Q: Which residue stands out at this site on the RICIN domain-containing protein from Micromonospora chersina?

A: A loop phenylalanine near the target's C-terminus, against which two helices of a 65-residue minibinder gather. All structures and binding verdicts here are computed, not measured.

Q: The target is: MESYYIKALHSAKALTVSSLNEGAAVRQHTVAGSTADSIAKLQLWRTVTFGNGVESYMLAKKIKASDGSLVYGCIQRPGIYSGQTLVIKRCDGGHFQQWLYQMVGPGVHYQIQGVASSFYWKIQNASLADGANLTQSPTVGGWETRFRWVYSGSSCVFC

The starting binder is: QKEFSPFDISMILAGVDHLKKKGFKGSAEEFLKEIRRKLKKAGFVLFHYKLYTDEDFVELIEYLL

A model of the two together, with the target as the first chain:
């Protein structure tokens, strides 16, 4: 299964878990210099498809669940309120981990909406800083709500 | 709504960039054919490609070129 970076367009930074523990915040951070960089394991994602334009985004590296087990984690809504920070949680196929992708503009980039939700992915306050949270927001329009998938090159498909 | 999945897009982008850097010349159809050939050789297929026609992918590549 091939992995990729998910980059926010305003900052060119990659979606990054704050730790390999269940419940950790998803944030932006400067892209790893290589896949061997220690931060790369926090920034490499894989697709879980449900069909019909619905996906979950799974961290390639396993996380530690609350019971101490190692599990795959997926980007999840933590609740139903605007401005809440998205978190990494055990992949379970639940609707809080299901996302609709919508390609926007002439560029090849996306707005990402929660299934059965009016909220979209947004980097908090359009911050350019490492550590800024990925949040959910009812409005889009800024470049901090637009994301691009970048193949990591983990296999030599294009050599 | 014909929305390419973000991963499929990432592979098309990587393939187009690679071929341009290698000096590949051709139409968008020729780019797609070469990208698919390299993906097949590596044992990889695009997600959801069965939901899209070759013309859909050609249109995307024309936009990128």
């Amino acid at each position: 299964m091939e992995s990729y970076y998910i980059k926010a367009l305003h900052s060119a930074k990659a979606l990054t878990v704050s730790s390999l523990n269940e419940g950790a915040a998803v944030r932006q951070h400067t892209v790893a210099g290589s896949t061997a960089d220690s931060i790369a394991k926090l920034q490499l994602w894989r697709t879980v498809t449900f069909g019909n334009g619905v996906e979950s985004y799974m961290l390639a590296k396993k996380i530690k669940a609350s019971d101490g087990s190692l599990v795959y984690g997926c980007i999840q809504r933590p609740g139903i309120y605007s401005g809440q920070t998205l978190v990494i949680k055990r992949c379970d196929g639940g609707h809080f981990q299901q996302w609709l992708y919508q390609m926007v503009g002439p560029g090849v980039h996306y707005q990402i909406q929660g299934v059965a939700s009016s909220f979209y992915w947004k980097i908090q306050n359009a911050s350019l800083a490492d550590g800024a949270n990925l949040t959910q927001s009812p409005t889009v329009g800024g470049w901090e709500t637009r994301f691009r998938w970048v193949y990591s090159g983990s296999s030599c498909v294009f050599c | 709504q014909k929305e390419f999945s973000p991963f499929d897009i990432s592979m098309i982008l990587a393939g187009v960039d690679h071929l341009k850097k290698k000096g590949f010349k051709g139409s968008a159809e020729e780019f797609l054919k070469e990208i698919r050939r390299k993906l097949k050789k590596a044992g990889f297929v695009l997600f959801h490609y069965k939901l899209y026609t070759d013309e859909d992918f050609v249109e995307l590549i024309e936009y990128l070129l």

Round 1 is Q1->Y, at a binder loop residue that only grazes target Q102. Is it affinity-enhancing, affinity-reducing or neutral?

A: Affinity-reducing, by prediction. The variant cannot be placed reliably, so contacts offer no explanation.

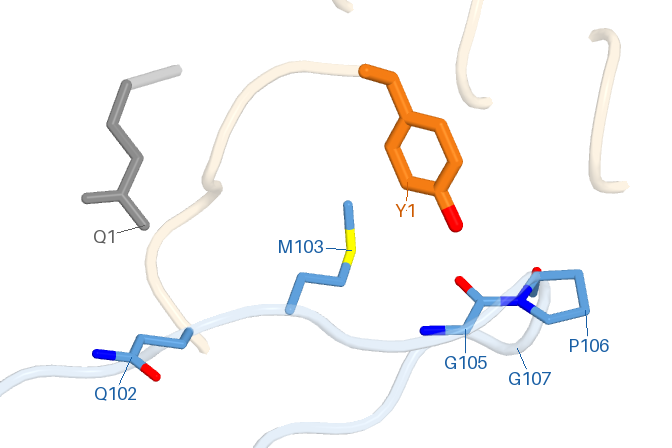
Q1->Y overlaid on the earlier pose near target Q102 and M103, with the old side chain gray, the new orange and target residues blue. The close-ups each come from a single predicted structure, whose polar contacts are dashed; only those that persist from model to model count as bonds in the text.

Q: Round 2 is E3->N. This loop glutamate rests on target Y101 and hydrogen-bonds to the M103 backbone. Does the variant retain, exceed or fall short of the binding of the reference, our best design so far?

A: It far exceeds it in predicted binding and becomes the reference. N3 bonds to the backbones of target Y101 and M103 and lies against Y101 and Q102. A short amide, both donor and acceptor, probably suits this strand's backbone.

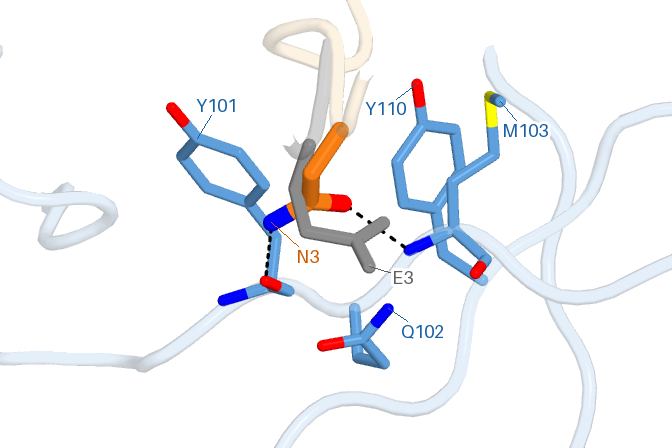
E3->N beside target Y101, Q102 and M103.

Q: Imagine only I9->Y changes in round 3. This first-helix isoleucine touches target M103, V108 and Y110. How does affinity compare?

A: Predicted affinity is comparable, so I9 stays. The tyrosine keeps only V108, a loss perhaps offset by new contacts elsewhere.

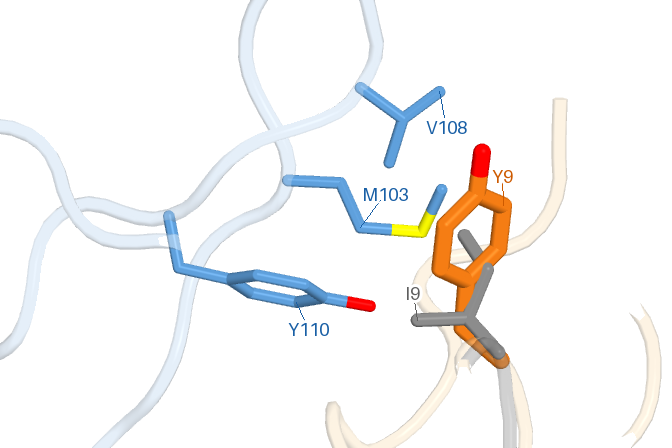
I9->Y beside target M103, V108 and Y110.

Q: How would you classify round 4, A14->V, where the first helix meets target Y151 and F158?

A: As affinity-reducing in the model. Valine touches the same pair, leaving the drop unexplained.

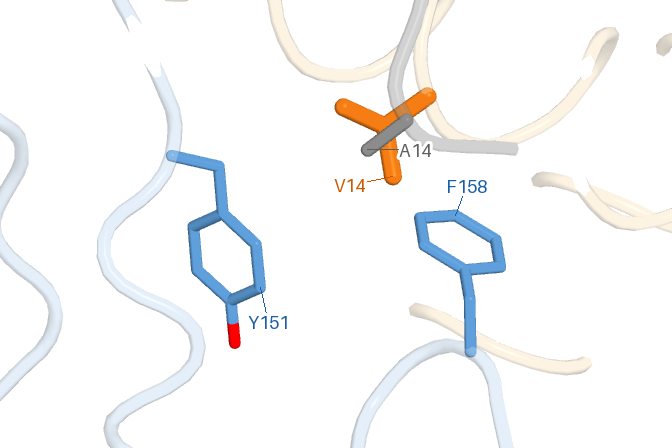
A14->V beside target Y151 and F158.

Q: Round 5, F7->S, replaces a first-helix ring lying against target E2 and Y4. Does it match, exceed or trail the reference?

A: It exceeds it in computed binding and is carried forward. S7 still touches target Y4 and hydrogen-bonds to T47, while binder S10 gains bonds to the backbones of target W149 and Y151. A small polar residue may let the helix settle against these strands.

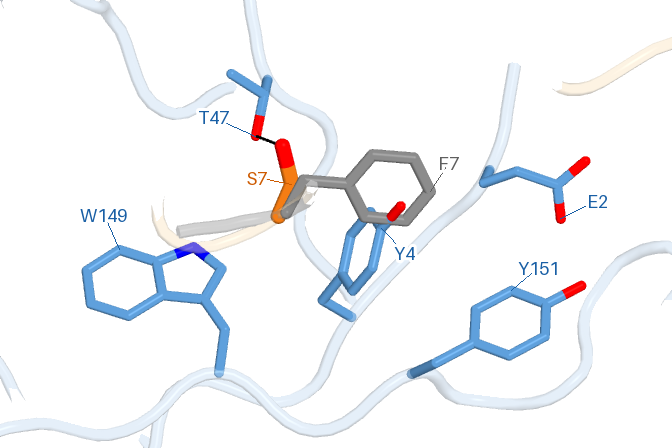
F7->S beside target E2, Y4 and T47.

Q: Suppose round 6 changes only S5->Y. This loop serine hydrogen-bonds to target E55 and touches Y101. What happens to affinity?

A: It is predicted to be lower. The tyrosine contacts target T49, E55 and Y101, but the E55 bond disappears, as do the bonds from binder S7 and S10. Its bulk may unseat the adjoining helix.

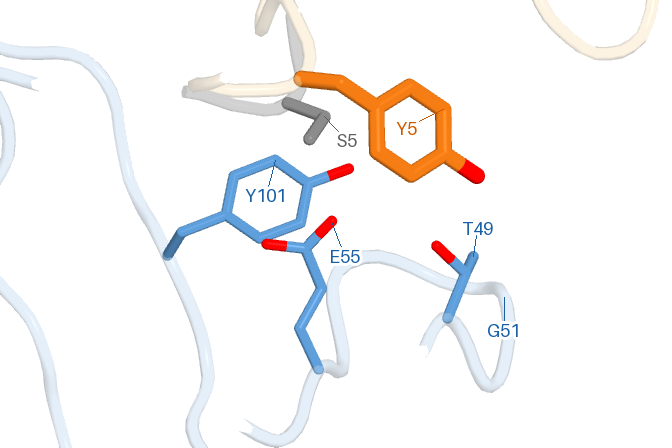
S5->Y beside target T49, E55 and Y101.

Q: Round 7 is S5->H, at that same serine by target E55 and Y101. Enhancing, reducing or neutral?

A: Reducing, by prediction. Histidine keeps the E55 bond and reaches target T47, but binder S7 loses its bond to T47. Both rings tried here disrupt that bond, suggesting limited room.

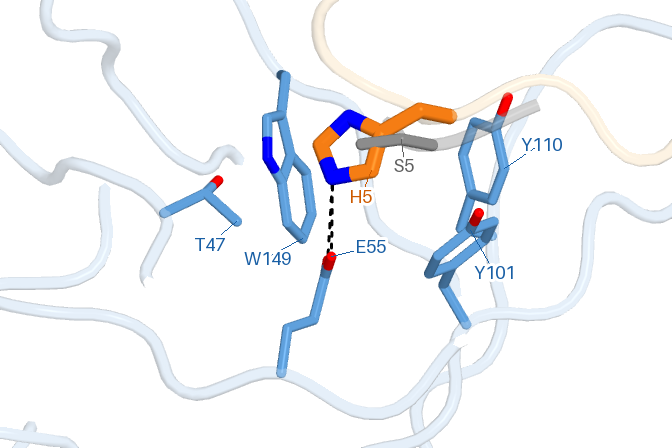
S5->H beside target T47, E55 and Y101.

Q: Round 8, H48->T, alters a loop residue with no consistent target contact. Where does binding stand against the reference?

A: It falls short in the model. Threonine has no regular partner on the target either, so the contacts give no reason.

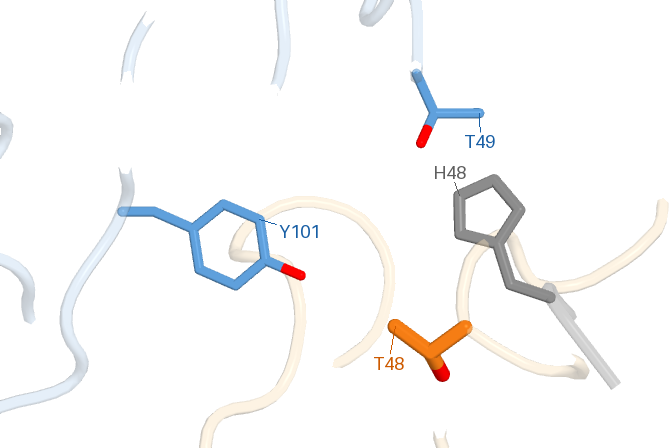
H48->T with target T49 and Y101.

Q: For round 9, picture A14->I, again replacing the alanine against target Y151 and F158. How does affinity compare?

A: It is expected to be roughly unchanged, so A14 stays. Isoleucine keeps both partners, while binder F47 and H48 gain contacts and S7 and S10 lose their packing against target Y4. Since the smaller valine fares worse, size alone cannot explain this position.

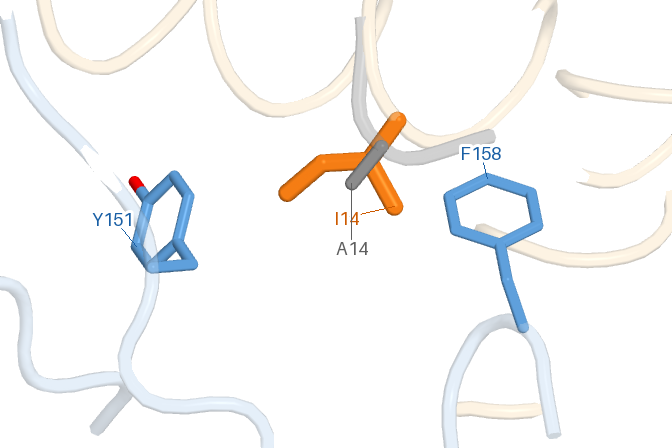
A14->I beside target Y151 and F158.

Q: Round 10 is Q1->L, with the glutamine now resting on target M103. Which class is it?

A: Neutral in the prediction, and not kept. Leucine also touches M103. Any hydrophobic gain may be cancelled as binder S10 loses its bonds to the target backbone and binder M11 leaves target F158.

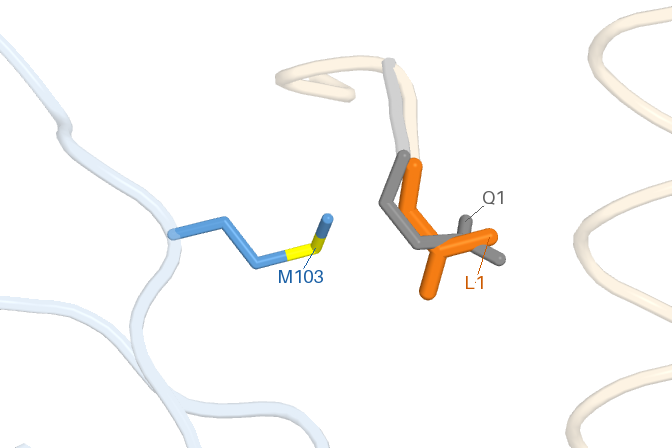
Q1->L beside target M103.

Q: Round 11 is F4->T, at a loop residue whose backbone hydrogen-bonds to target Y110. Does it retain, exceed or fall short of reference binding?

A: Predicted binding falls short. The backbone bond survives, but binder I9 shifts from target Y110 to M103. The ring may help shape this stretch of the binder.

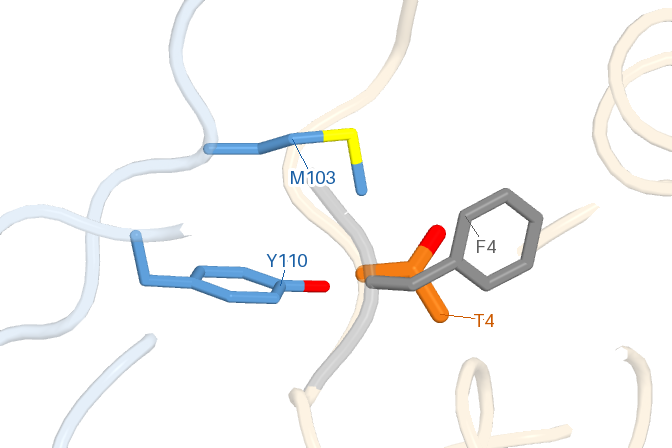
F4->T beside target M103 and Y110.

Q: Imagine N3->K for round 12, replacing the asparagine bonded to the backbones of target Y101 and M103. Is affinity higher, lower or similar?

A: Lower, as modelled. Lysine touches Y101 but makes neither bond, which supports the idea that this strand favors a short amide.

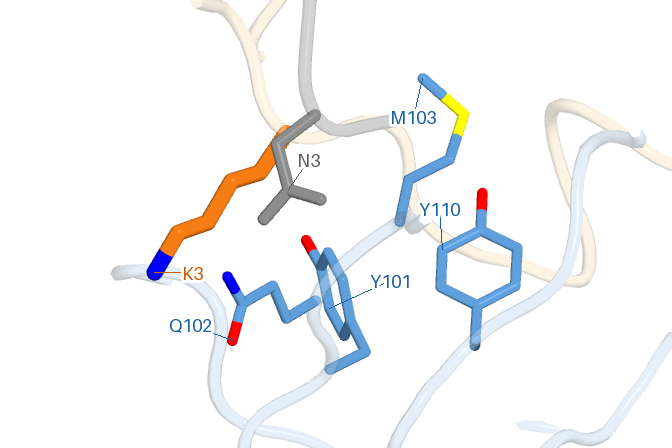
N3->K beside target Y101, Q102 and M103.

Q: In round 13 the edit is I9->L, and the isoleucine currently contacts target V108 and Y110. How do you classify it?

A: As predicted to enhance affinity, making it the new reference. L9 lies against target M103 and V108, and binder F44, F47 and Y63 gain contacts. Leucine's branching may fit this hydrophobic patch better than isoleucine's or a tyrosine ring, and it generally suits helices.

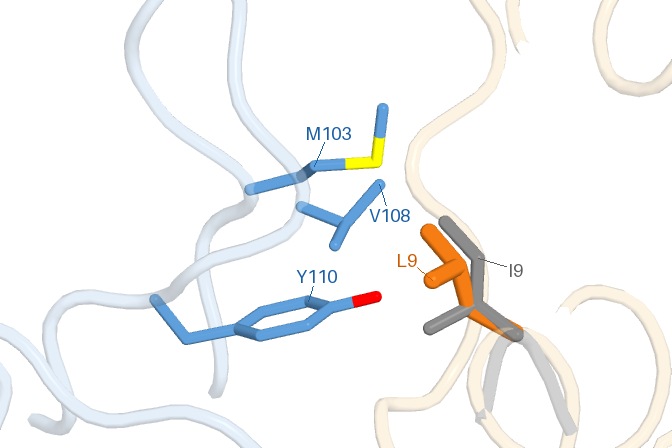
I9->L beside target M103, V108 and Y110.

Q: Round 14 is S7->Q. The serine touches target Y4, bonds to it through the binder backbone, and also bonds to target T47. Does the variant match, exceed or trail the reference?

A: It trails in computed binding. Glutamine keeps the Y4 packing and T47 bond, but binder S5 and S10 lose their bonds to target E55, W149 and Y151. As with phenylalanine, extra bulk probably disturbs the neighbors.

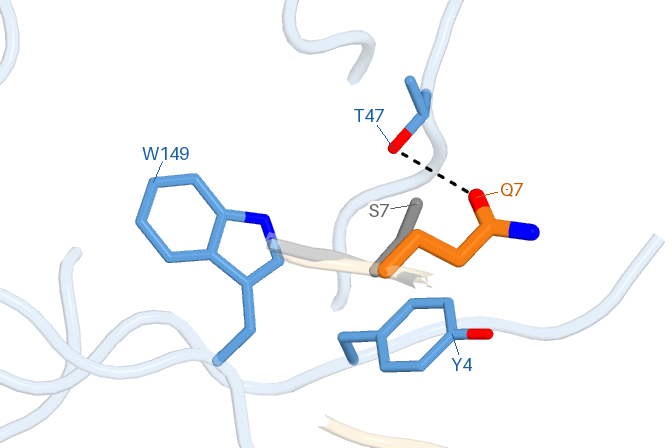
S7->Q beside target Y4, T47 and W149.

Q: Suppose round 15 differs only by Q1->M, at the glutamine touching target M103. How does affinity compare?

A: Predicted affinity is higher, and this becomes the reference. Methionine also rests on M103, while a few contacts elsewhere lapse, so contacts alone do not explain the gain. A flexible nonpolar chain may fit better than leucine or tyrosine, though those edits sit in different references.

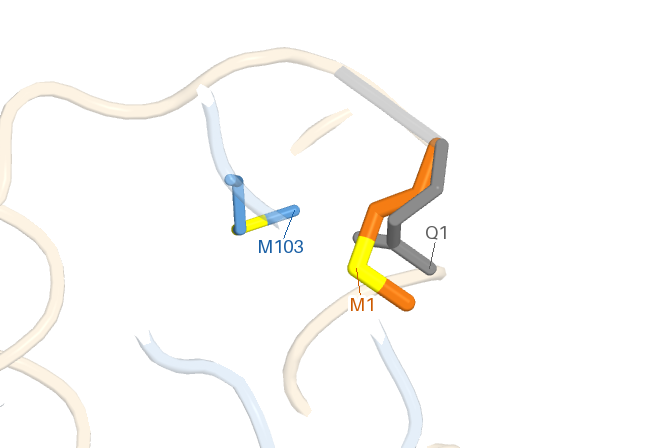
Q1->M beside target M103.

Q: Round 16 is F4->I, at the residue whose backbone bonds to target Y110. Enhancing, reducing or neutral?

A: Reducing, in the model. The bond persists while distant contacts rearrange, with binder L39 moving from target F158 to V157. Isoleucine and threonine both branch close to the backbone, which may suit this loop poorly.

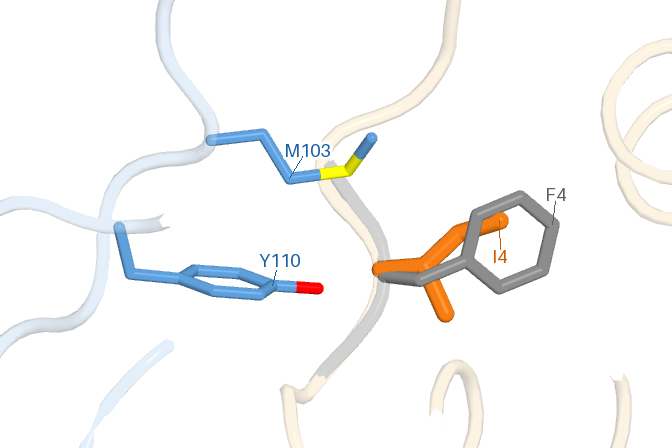
F4->I beside target M103 and Y110.

Q: Which design ranks best overall?

A: Q1->M/E3->N/F7->S/I9->L, with a confidently modelled interface and far better predicted binding than the start.

Its sequence is: MKNFSPSDLSMILAGVDHLKKKGFKGSAEEFLKEIRRKLKKAGFVLFHYKLYTDEDFVELIEYLL

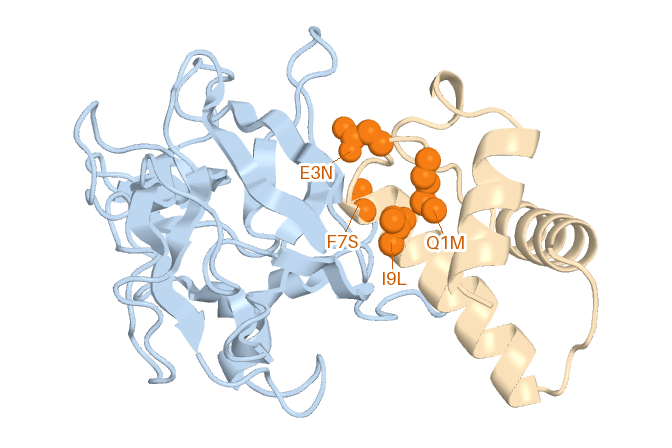
The final complex, with the target pale blue, the binder pale orange and side chains that differ from the start as orange spheres.

Q: What does this target want from a binder?

A: The predictions favor hydrogen bonds to its strands, flanked by hydrophobic packing. Target F158 is surrounded by binder M11, A14, H18, I35, K38 and L39, while binder P6 sits against target Y101, Y110 and W149. Of those binder positions, only 14 is varied, and neither replacement beats alanine.

The largest predicted gain comes from asparagine at binder position 3, pairing with the target backbone. The predictions also favor small serines at 5 and 7, which bond to target E55 and T47 and appear to let binder S10 reach the backbones of target W149 and Y151. They prefer methionine at 1 against target M103, leucine at 9 against target V108, and keeping binder F4 and H48. They argue against tyrosine at 1, lysine at 3, beta-branched residues at 4, rings at 5, bulk at 7, valine at 14 and threonine at 48.